User: The target is glutaredoxin from the Cyanobacteriota/Melainabacteria group: MIELFMLDYCGYCQKVMEYLNIHKIPYKKIDISDKANEEALIRIGGKRQVPFIVDKEHGIEMYESKVIIEYLKTLK

The starting antibody Fv, numbered sequentially along its heavy (HC) and light (LC) chains, is: VH: DVQLQQSGAELVRPGASVKLSCKASGYDLIYVFVHWVKQTPVHGLEWIGAIQAWYDFNAYSQKFKGKATKTADKSSSTAYMELRSLTSEDSAVYYCTIEPEDQGDENYWGQGTLVTVSS VL: DIVMTQSPKSMSMSVGERVTLSCKASENVLKFVSWYQQKPEQSPKLLIYGASNRATGVPDRFTGSGSATDFTLTLSSVQAEDLADYYCGQDFSISYTFGAGTKLELK

Modelled complex:
């Protein structure tokens, strides 16, 4: 299960979510407008930046919408 | 405030190489994709490639493989692009541009570097 | 690579006219088209991202729309300062590709 740290109004997050949706890749949204989620993002990734994904199954954690999309292409 | 400063104009001879630089003030380039774009009146804007130093990612347009080499210096937070075996077709303005994803939906372009290749 | 086809190549208009520029992608880029304005002797400036979102400081007279392969940039009332070259580009993937541009000129 892909976990996506995001904000709804973030254009880069919308890019990743639209890719996940159209390719039917299951994921869980972790909205960082919630303070606990923001703190988790910083703890795991090291800075307050979205989008950020965690893919525990494959041991992947990454920032950058374009890097994330290139990674997601490998899962198809 | 983020600004991209590119190296100065180059006047070079055919067959030479040139190394262009791009440095941000107010931002550390190692955390973002730095894109390089060529502009000519004939072709408009052409993407050359992108480098992301943090993830060690380096991608090139097929047209520019073998012509351009991109590197980054993490210690100085500076991106470089070397153009080799220059011909008159390499005469152009070259831009660097970034889209920091921790700055909202912002986009920054350098001022451009004019490269003129003349015999 | 994804080819972006812009039309028209150029147009002349008067201040106050409504202008629509077209950009077509050779394959589905979802909503991930940006529009750039470039004035003489200047770097490109982002106007629209994600097909329809105005960048910071961009006037309301600029409106982007479209999805999948067909995109438009509309200026509801052209001002003298809007005379420029306009480029669309897809940024869905790492490899940006740009249209050939549209030159907007004053009649």
């Amino acid at each position: 299960m892909i976990e996506l740290f995001m904000l709804d109004y973030c254009g880069y997050c919308q890019k990743v979510m639209e890719y996940l949706n159209i390719h039917k890749i299951p994921y869980k949204k972790i909205d960082i407008s919630d303070k606990a989620n923001e703190e988790a993002l910083i703890r795991i990734g090291g800075k307050r930046q979205v989008p950020f994904i965690v893919d525990k199954e494959h041991g992947i954690e990454m920032y950058e919408s374009k890097v994330i999309i290139e990674y997601l292409k490998t899962l198809k | 405030d983020v600004q991209l400063q590119q190296s100065g104009a180059e006047l070079v001879r055919p067959g030479a190489s040139v190394k262009l630089s791009c440095k941000a003030s107010g931002y550390d380039l190692i955390y973002v994709f730095v894109h390089w774009v060529k502009q000519t009146p004939v072709h408009g804007l052409e993407w050359i490639g992108a480098i992301q130093a943090w993830y060690d990612f380096n991608a090139y347009s097929q047209k520019f493989k073998g012509k351009a080499t991109k590197t980054a210096d993490k210690s100085s937070s500076t991106a470089y692009m070397e153009l080799r075996s220059l011909t008159s077709e390499d005469s152009a303005v070259y831009y660097c541009t970034i889209e920091p994803e921790d700055q909202g939906d912002e986009n920054y372009w350098g001022q451009g570097t004019l490269v003129t290749v003349s015999s | 690579d994804i080819v972006m086809t812009q039309s028209p190549k150029s147009m002349s208009m008067s201040v106050g006219e409504r202008v629509t520029l077209s950009c077509k992608a050779s394959e589905n880029v979802l909503k991930f088209v940006s529009w750039y304005q470039q004035k003489p002797e200047q770097s490109p400036k982002l106007l629209i991202y994600g097909a329809s979102n105005r960048a910071t400081g961009v006037p309301d007279r600029f409106t982007g729309s479209g999805s999948a392969t067909d995109f438009t940039l509309t200026l509801s009332s052209v001002q003298a300062e809007d005379l420029a070259d306009y480029y669309c580009g897809q940024d869905f993937s790492i490899s940006y590709t740009f249209g050939a541009g549209t030159k907007l000129e004053l009649k």

Advisor: Every structure and outcome here comes from a computational prediction, with no experimental confirmation.

User: What does LC I94R do as a first step?

Advisor: It ranks lower than the starting design, which remains the incumbent. LC Ile94, in CDR-L3, rests against the target's helical Glu70. Arginine could in principle pair with that acid, but the variant has no reliably predicted pose, so its contacts cannot explain the drop.

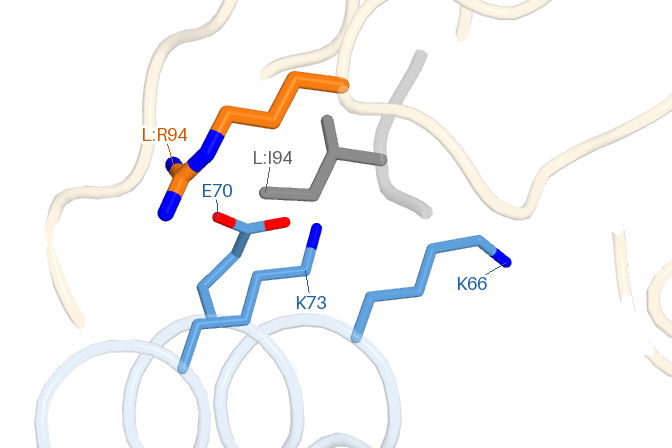
LC I94R is overlaid on the earlier pose near target Lys66, Glu70 and Lys73, with the old side chain gray, the new one orange and target residues blue. In every panel, a dashed line is a polar contact in that particular model; the description keeps to bonds found in a majority of the models.

User: What about HC D102L, in CDR-H3?

Advisor: The modelled interface deteriorates sharply, and the mutation is dropped. HC Asp102 lies against Gln49 in a target loop, whereas with leucine the antibody cannot be placed with confidence. A larger, nonpolar side chain may be a poor match for this polar spot.

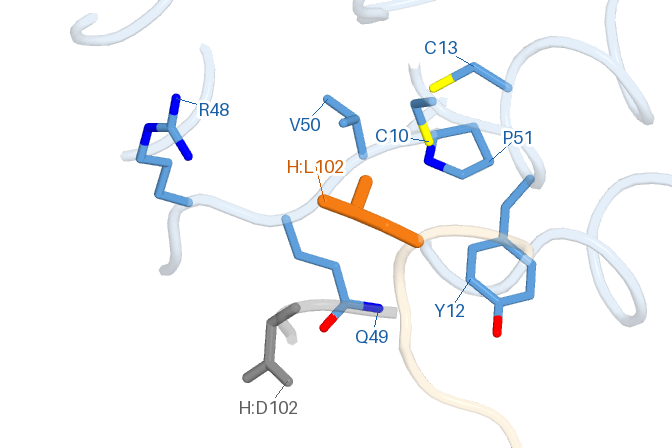
HC D102L is superimposed on the earlier pose, near target Tyr12, Arg48, Gln49 and Val50.

User: And LC S93Y?

Advisor: The ranking is about the same, so serine stays. In CDR-L3, LC Ser93 only grazes target Lys66, Glu70 and Lys73. Tyrosine makes fuller contact with Lys73, but the salt bridge from LC Asp91 to target Lys15 disappears. The gain and the loss may cancel.

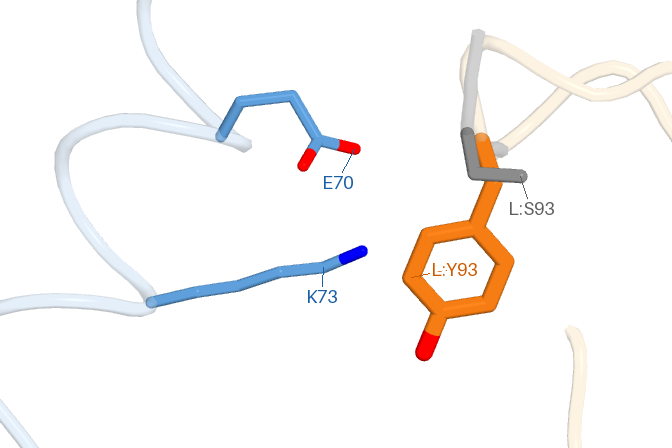
LC S93Y is shown beside target Glu70 and Lys73.

User: How does HC F33L fare?

Advisor: The modelled interaction gets stronger, making this the new incumbent. In CDR-H1, leucine sits against the target's helical Lys66 and Val67, as phenylalanine does. The differences lie elsewhere: HC Glu99 gains a hydrogen bond to target Tyr12 and HC Asp102 meets target Lys47, while LC Asp91 loses its salt bridge to target Lys15. The smaller side chain perhaps preserves the nonpolar contact while letting CDR-H3 settle closer.

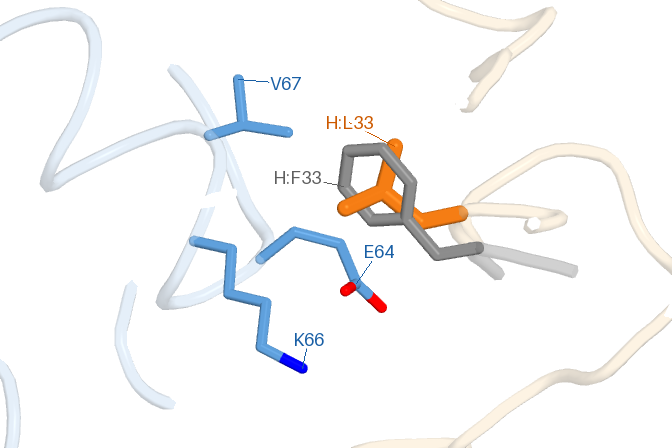
HC F33L is shown with target Glu64, Lys66 and Val67.

User: What happens with HC G104E?

Advisor: It ranks higher and is carried forward alongside HC F33L. The backbone of HC Gly104, in CDR-H3, hydrogen-bonds to target Tyr12, while the glutamate has no consistent target contact. However, LC Phe32 now lies against target Gly11 and Tyr12, and LC Asp91 gains a backbone hydrogen bond to target Lys66. The benefit seems indirect, possibly because replacing a flexible glycine reshapes the loop.

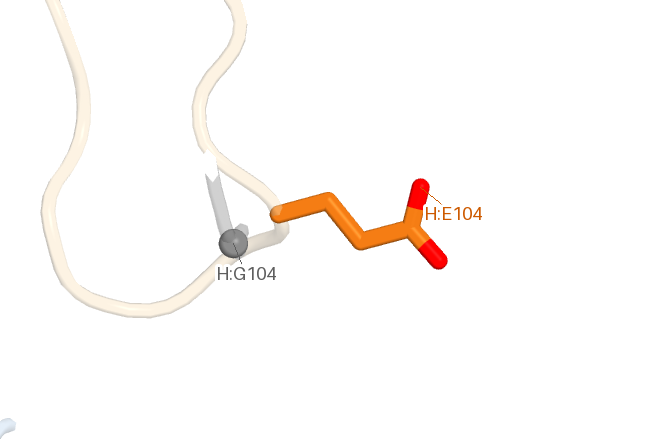
HC G104E is shown with no target residue near enough to draw.

User: What does HC L33W do?

Advisor: The modelled interaction gets much weaker, so leucine stays. In the incumbent, HC Leu33 touches target Glu64, Lys66 and Val67, and tryptophan gives up Glu64. Nearby, HC Tyr27 loses its hydrogen bond to target Lys47, and HC Tyr31 comes away from target Lys47 and Tyr63. The bulky ring probably displaces CDR-H1, consistent with leucine also outranking phenylalanine.

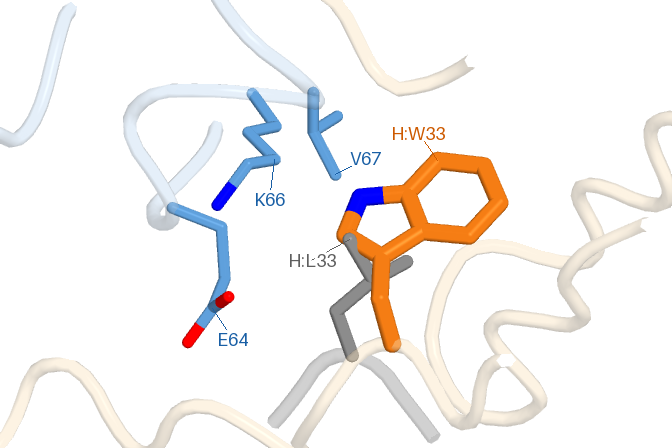
HC L33W appears next to target Glu64, Lys66 and Val67.

User: How about HC P100T?

Advisor: This step ranks lower and is set aside. HC Pro100, in CDR-H3, only brushes target Tyr12. Threonine adds a hydrogen bond to target Glu64, and HC Glu104 gains one to target Tyr12. Yet HC Tyr27 loses its bond to target Lys47, and HC Tyr31 its contacts with target Lys47 and Tyr63. Proline's rigidity may support an arrangement worth more than the new bonds.

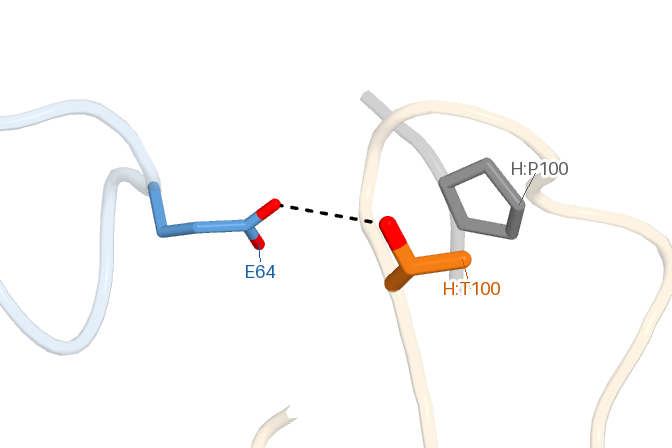
HC P100T is drawn with target Glu64.

User: And HC W54S, in CDR-H2?

Advisor: The modelled interaction is essentially unchanged in strength, and the incumbent stands. HC Trp54 skims target Gly45 and Glu61, and serine makes no lasting contact. HC Tyr27 shifts its hydrogen bond from target Lys47 to Gln49 while resting on Lys47, and HC Tyr31 gains a backbone hydrogen bond to that glutamine. Meanwhile, HC Gln52 loses its bond to the backbone of target Tyr63, and HC Glu99 its salt bridge to target Lys66. These exchanges appear to balance, suggesting that the large ring is dispensable.

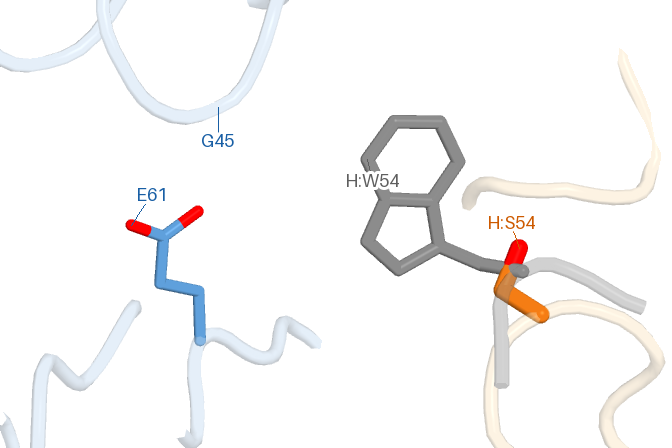
HC W54S is shown near target Gly45 and Glu61.

User: What comes of LC F92L?

Advisor: The modelled interface deteriorates, so phenylalanine is retained. LC Phe92, in CDR-L3, lies against the target's helical Lys15 and makes a backbone hydrogen bond to it. Leucine has only glancing contact with target Lys15, Tyr19, Lys66 and Ile69. Although LC Ile94 gains a backbone hydrogen bond to target Glu70, HC Gln52, HC Phe57 and LC Phe32 lose contacts with target Tyr63, Glu70 and Gly11, respectively. A flat ring may support the lysine's long carbon chain better than a branched side chain can.

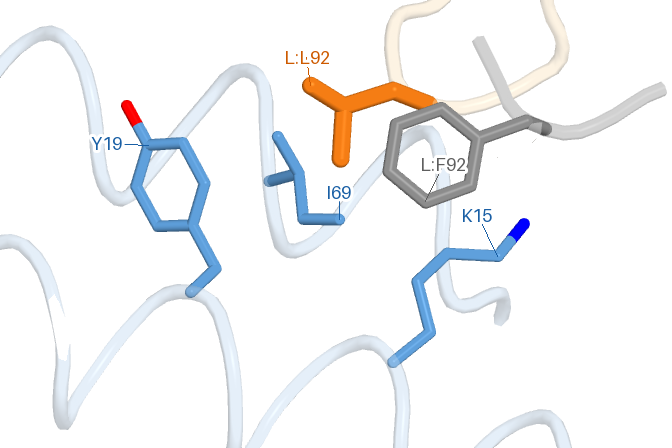
LC F92L appears with target Lys15, Tyr19 and Ile69.

User: What is the effect of HC L33R?

Advisor: It ranks far lower and is discarded. Leucine's fit against target Glu64, Lys66 and Val67 gives way to a pose too uncertain to interpret. Arginine's length, or its positive charge near Lys66, could be responsible.

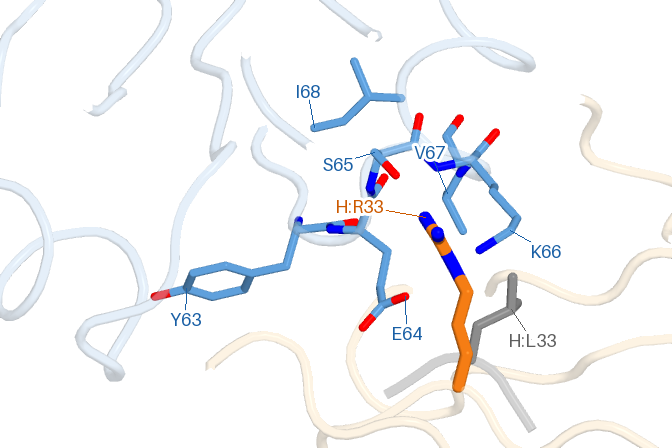
HC L33R is overlaid on the earlier pose beside target residues Tyr63 through Ile68.

User: And HC D102E?

Advisor: The modelled interaction becomes far weaker, and aspartate stays. In the incumbent, HC Asp102 touches target Lys47 and Gln49 and forms a salt bridge with the lysine. Glutamate keeps none of this and merely grazes target Tyr12, while HC Glu99 stops resting against that ring. Since the charge is the same, the extra methylene is the likely problem.

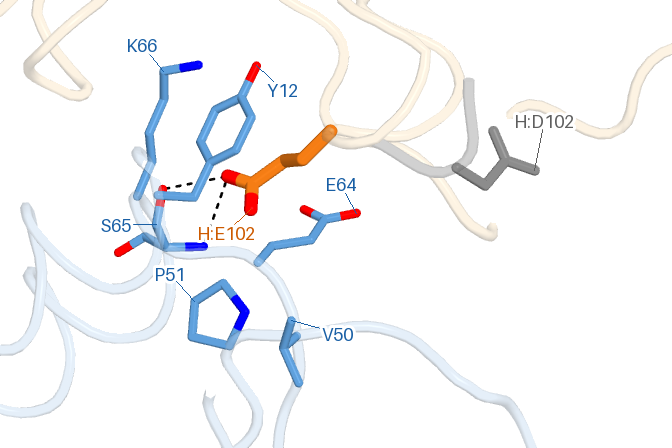
HC D102E is shown with the old binder overlaid on the new pose, near target Tyr12, Val50, Pro51 and Glu64.

User: What about HC E101Q?

Advisor: The modelled interface deteriorates greatly, leaving the incumbent in place. HC Glu101, in CDR-H3, nestles among target Tyr12, Gln49, Glu64 and Ser65, hydrogen-bonding to the serine's backbone and side chain. Glutamine keeps only the Gln49 and Glu64 contacts, and HC Tyr27 and Tyr31 lose their hold around target Lys47. New contacts from HC Tyr55, Glu99 and Asp102 do not compensate. The carboxylate's bonds to Ser65 seem to outweigh any repulsion from nearby Glu64.

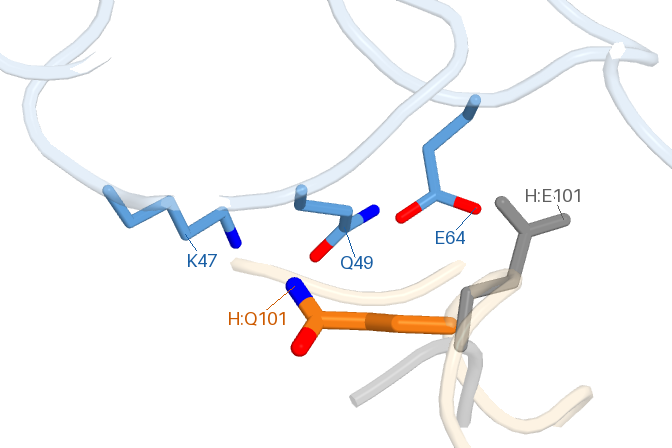
HC E101Q is shown with the old binder superimposed on the new pose, beside target Lys47, Gln49 and Glu64.

User: How does HC E101M compare with the incumbent?

Advisor: It ranks far lower, so glutamate remains. Methionine also touches only target Gln49 and Glu64, without the bonds to Ser65. The same CDR-H1 contacts go, though HC Glu99 gains contact with target Lys66, and HC Asp102 with target Tyr12 and Glu64. Polar and nonpolar replacements of similar length both fall short, which points to the charged hydrogen-bond acceptor as the important feature.

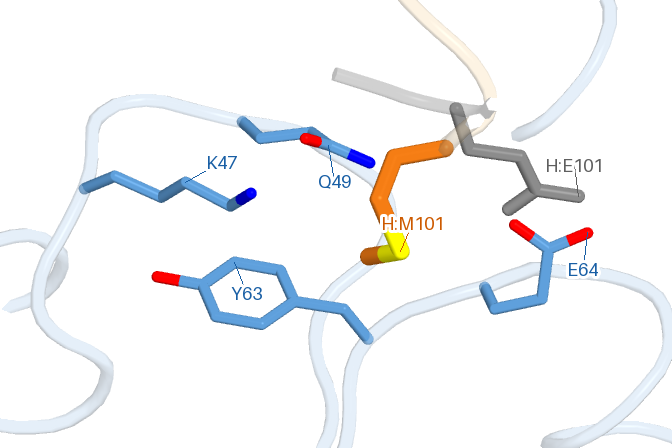
HC E101M is shown with the old binder overlaid on the new pose, near target Lys47, Gln49, Tyr63 and Glu64.

User: What does LC D91S do?

Advisor: The modelled interface improves, and this variant becomes the incumbent. LC Asp91, in CDR-L3, makes backbone hydrogen bonds to target Lys15 and Lys66. Serine keeps only the latter, and HC Glu99 loses its salt bridge to target Lys66, so the contacts do not explain the gain. Possibly the aspartate, no longer salt-bridged to Lys15, carries a charge that is costly to bury.

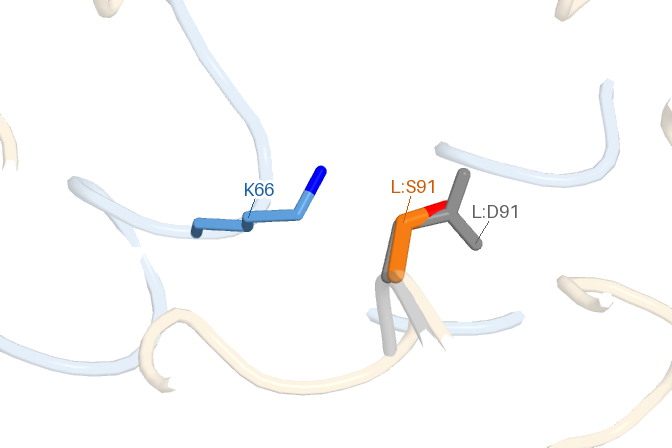
LC D91S is drawn beside target Lys66.

User: And HC D102G?

Advisor: The modelled interaction gets weaker, and the mutation is not kept. Glycine has no stable target contact, forfeiting aspartate's salt bridge to target Lys47 and its contact with Gln49. HC Glu101 also leaves target Gln49, and HC Asp105 loses its hydrogen bond to target Tyr12. The drop is smaller than with leucine or glutamate, suggesting that a missing side chain costs less here than an ill-fitting one.

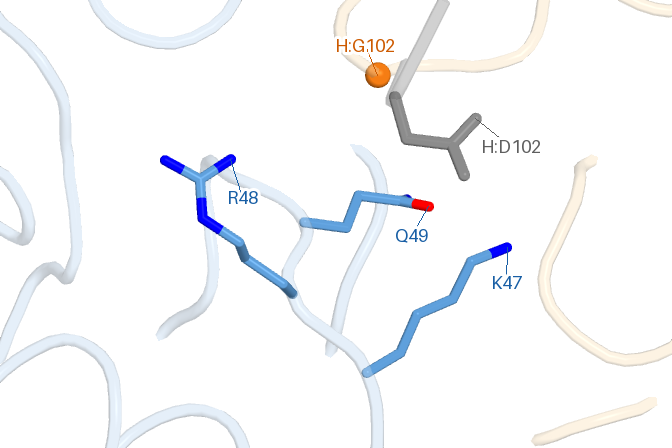
HC D102G appears with target Lys47, Arg48 and Gln49.

User: Which design is best overall?

Advisor: The one carrying HC F33L, HC G104E and LC D91S. It ranks far higher than the start, and its interface is predicted with moderate confidence.

Its sequence is: VH: DVQLQQSGAELVRPGASVKLSCKASGYDLIYVLVHWVKQTPVHGLEWIGAIQAWYDFNAYSQKFKGKATKTADKSSSTAYMELRSLTSEDSAVYYCTIEPEDQEDENYWGQGTLVTVSS VL: DIVMTQSPKSMSMSVGERVTLSCKASENVLKFVSWYQQKPEQSPKLLIYGASNRATGVPDRFTGSGSATDFTLTLSSVQAEDLADYYCGQSFSISYTFGAGTKLELK

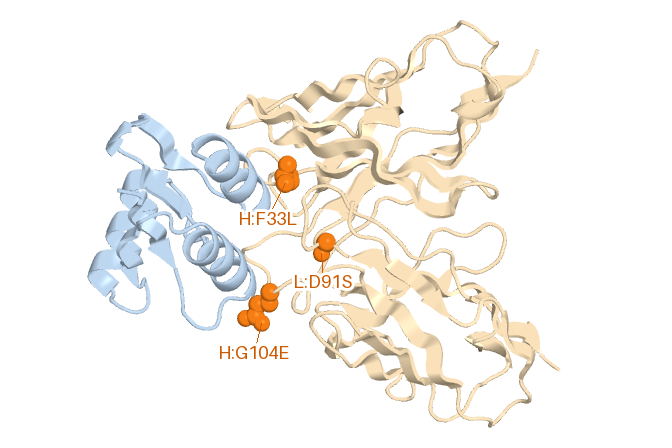
The whole final complex shows the target in pale blue and the binder in pale orange, with the side chains changed by HC F33L, HC G104E and LC D91S as orange spheres.

User: What does this target want from a binder?

Advisor: The predictions favor precisely placed acids in CDR-H3: HC Glu101 hydrogen-bonding to target Ser65, and the short HC Asp102 meeting target Lys47 and Gln49. Against target Lys66 and Val67, they prefer a medium-sized nonpolar side chain, HC Leu33. They also favor aromatic LC Phe92 on target Lys15, and LC Ile94 over arginine beside target Glu70.

Other preferences seem indirect: rigid HC Pro100, HC Glu104 in place of glycine, and small, neutral LC Ser91. HC Tyr27 and Tyr31 engage target Lys47, and those contacts vanish in several lower-ranked variants, while HC Glu99, HC Asp105 and LC Phe32 surround target Tyr12. None of these contacting residues is tested directly. HC Trp54 and LC Ser93 each tolerate the one replacement tried.

The predictions argue against bulky or positively charged residues at HC 33, neutralizing HC Glu101, enlarging or removing the side chain of HC Asp102, and adding a local hydrogen bond at the expense of a neighboring loop's contacts.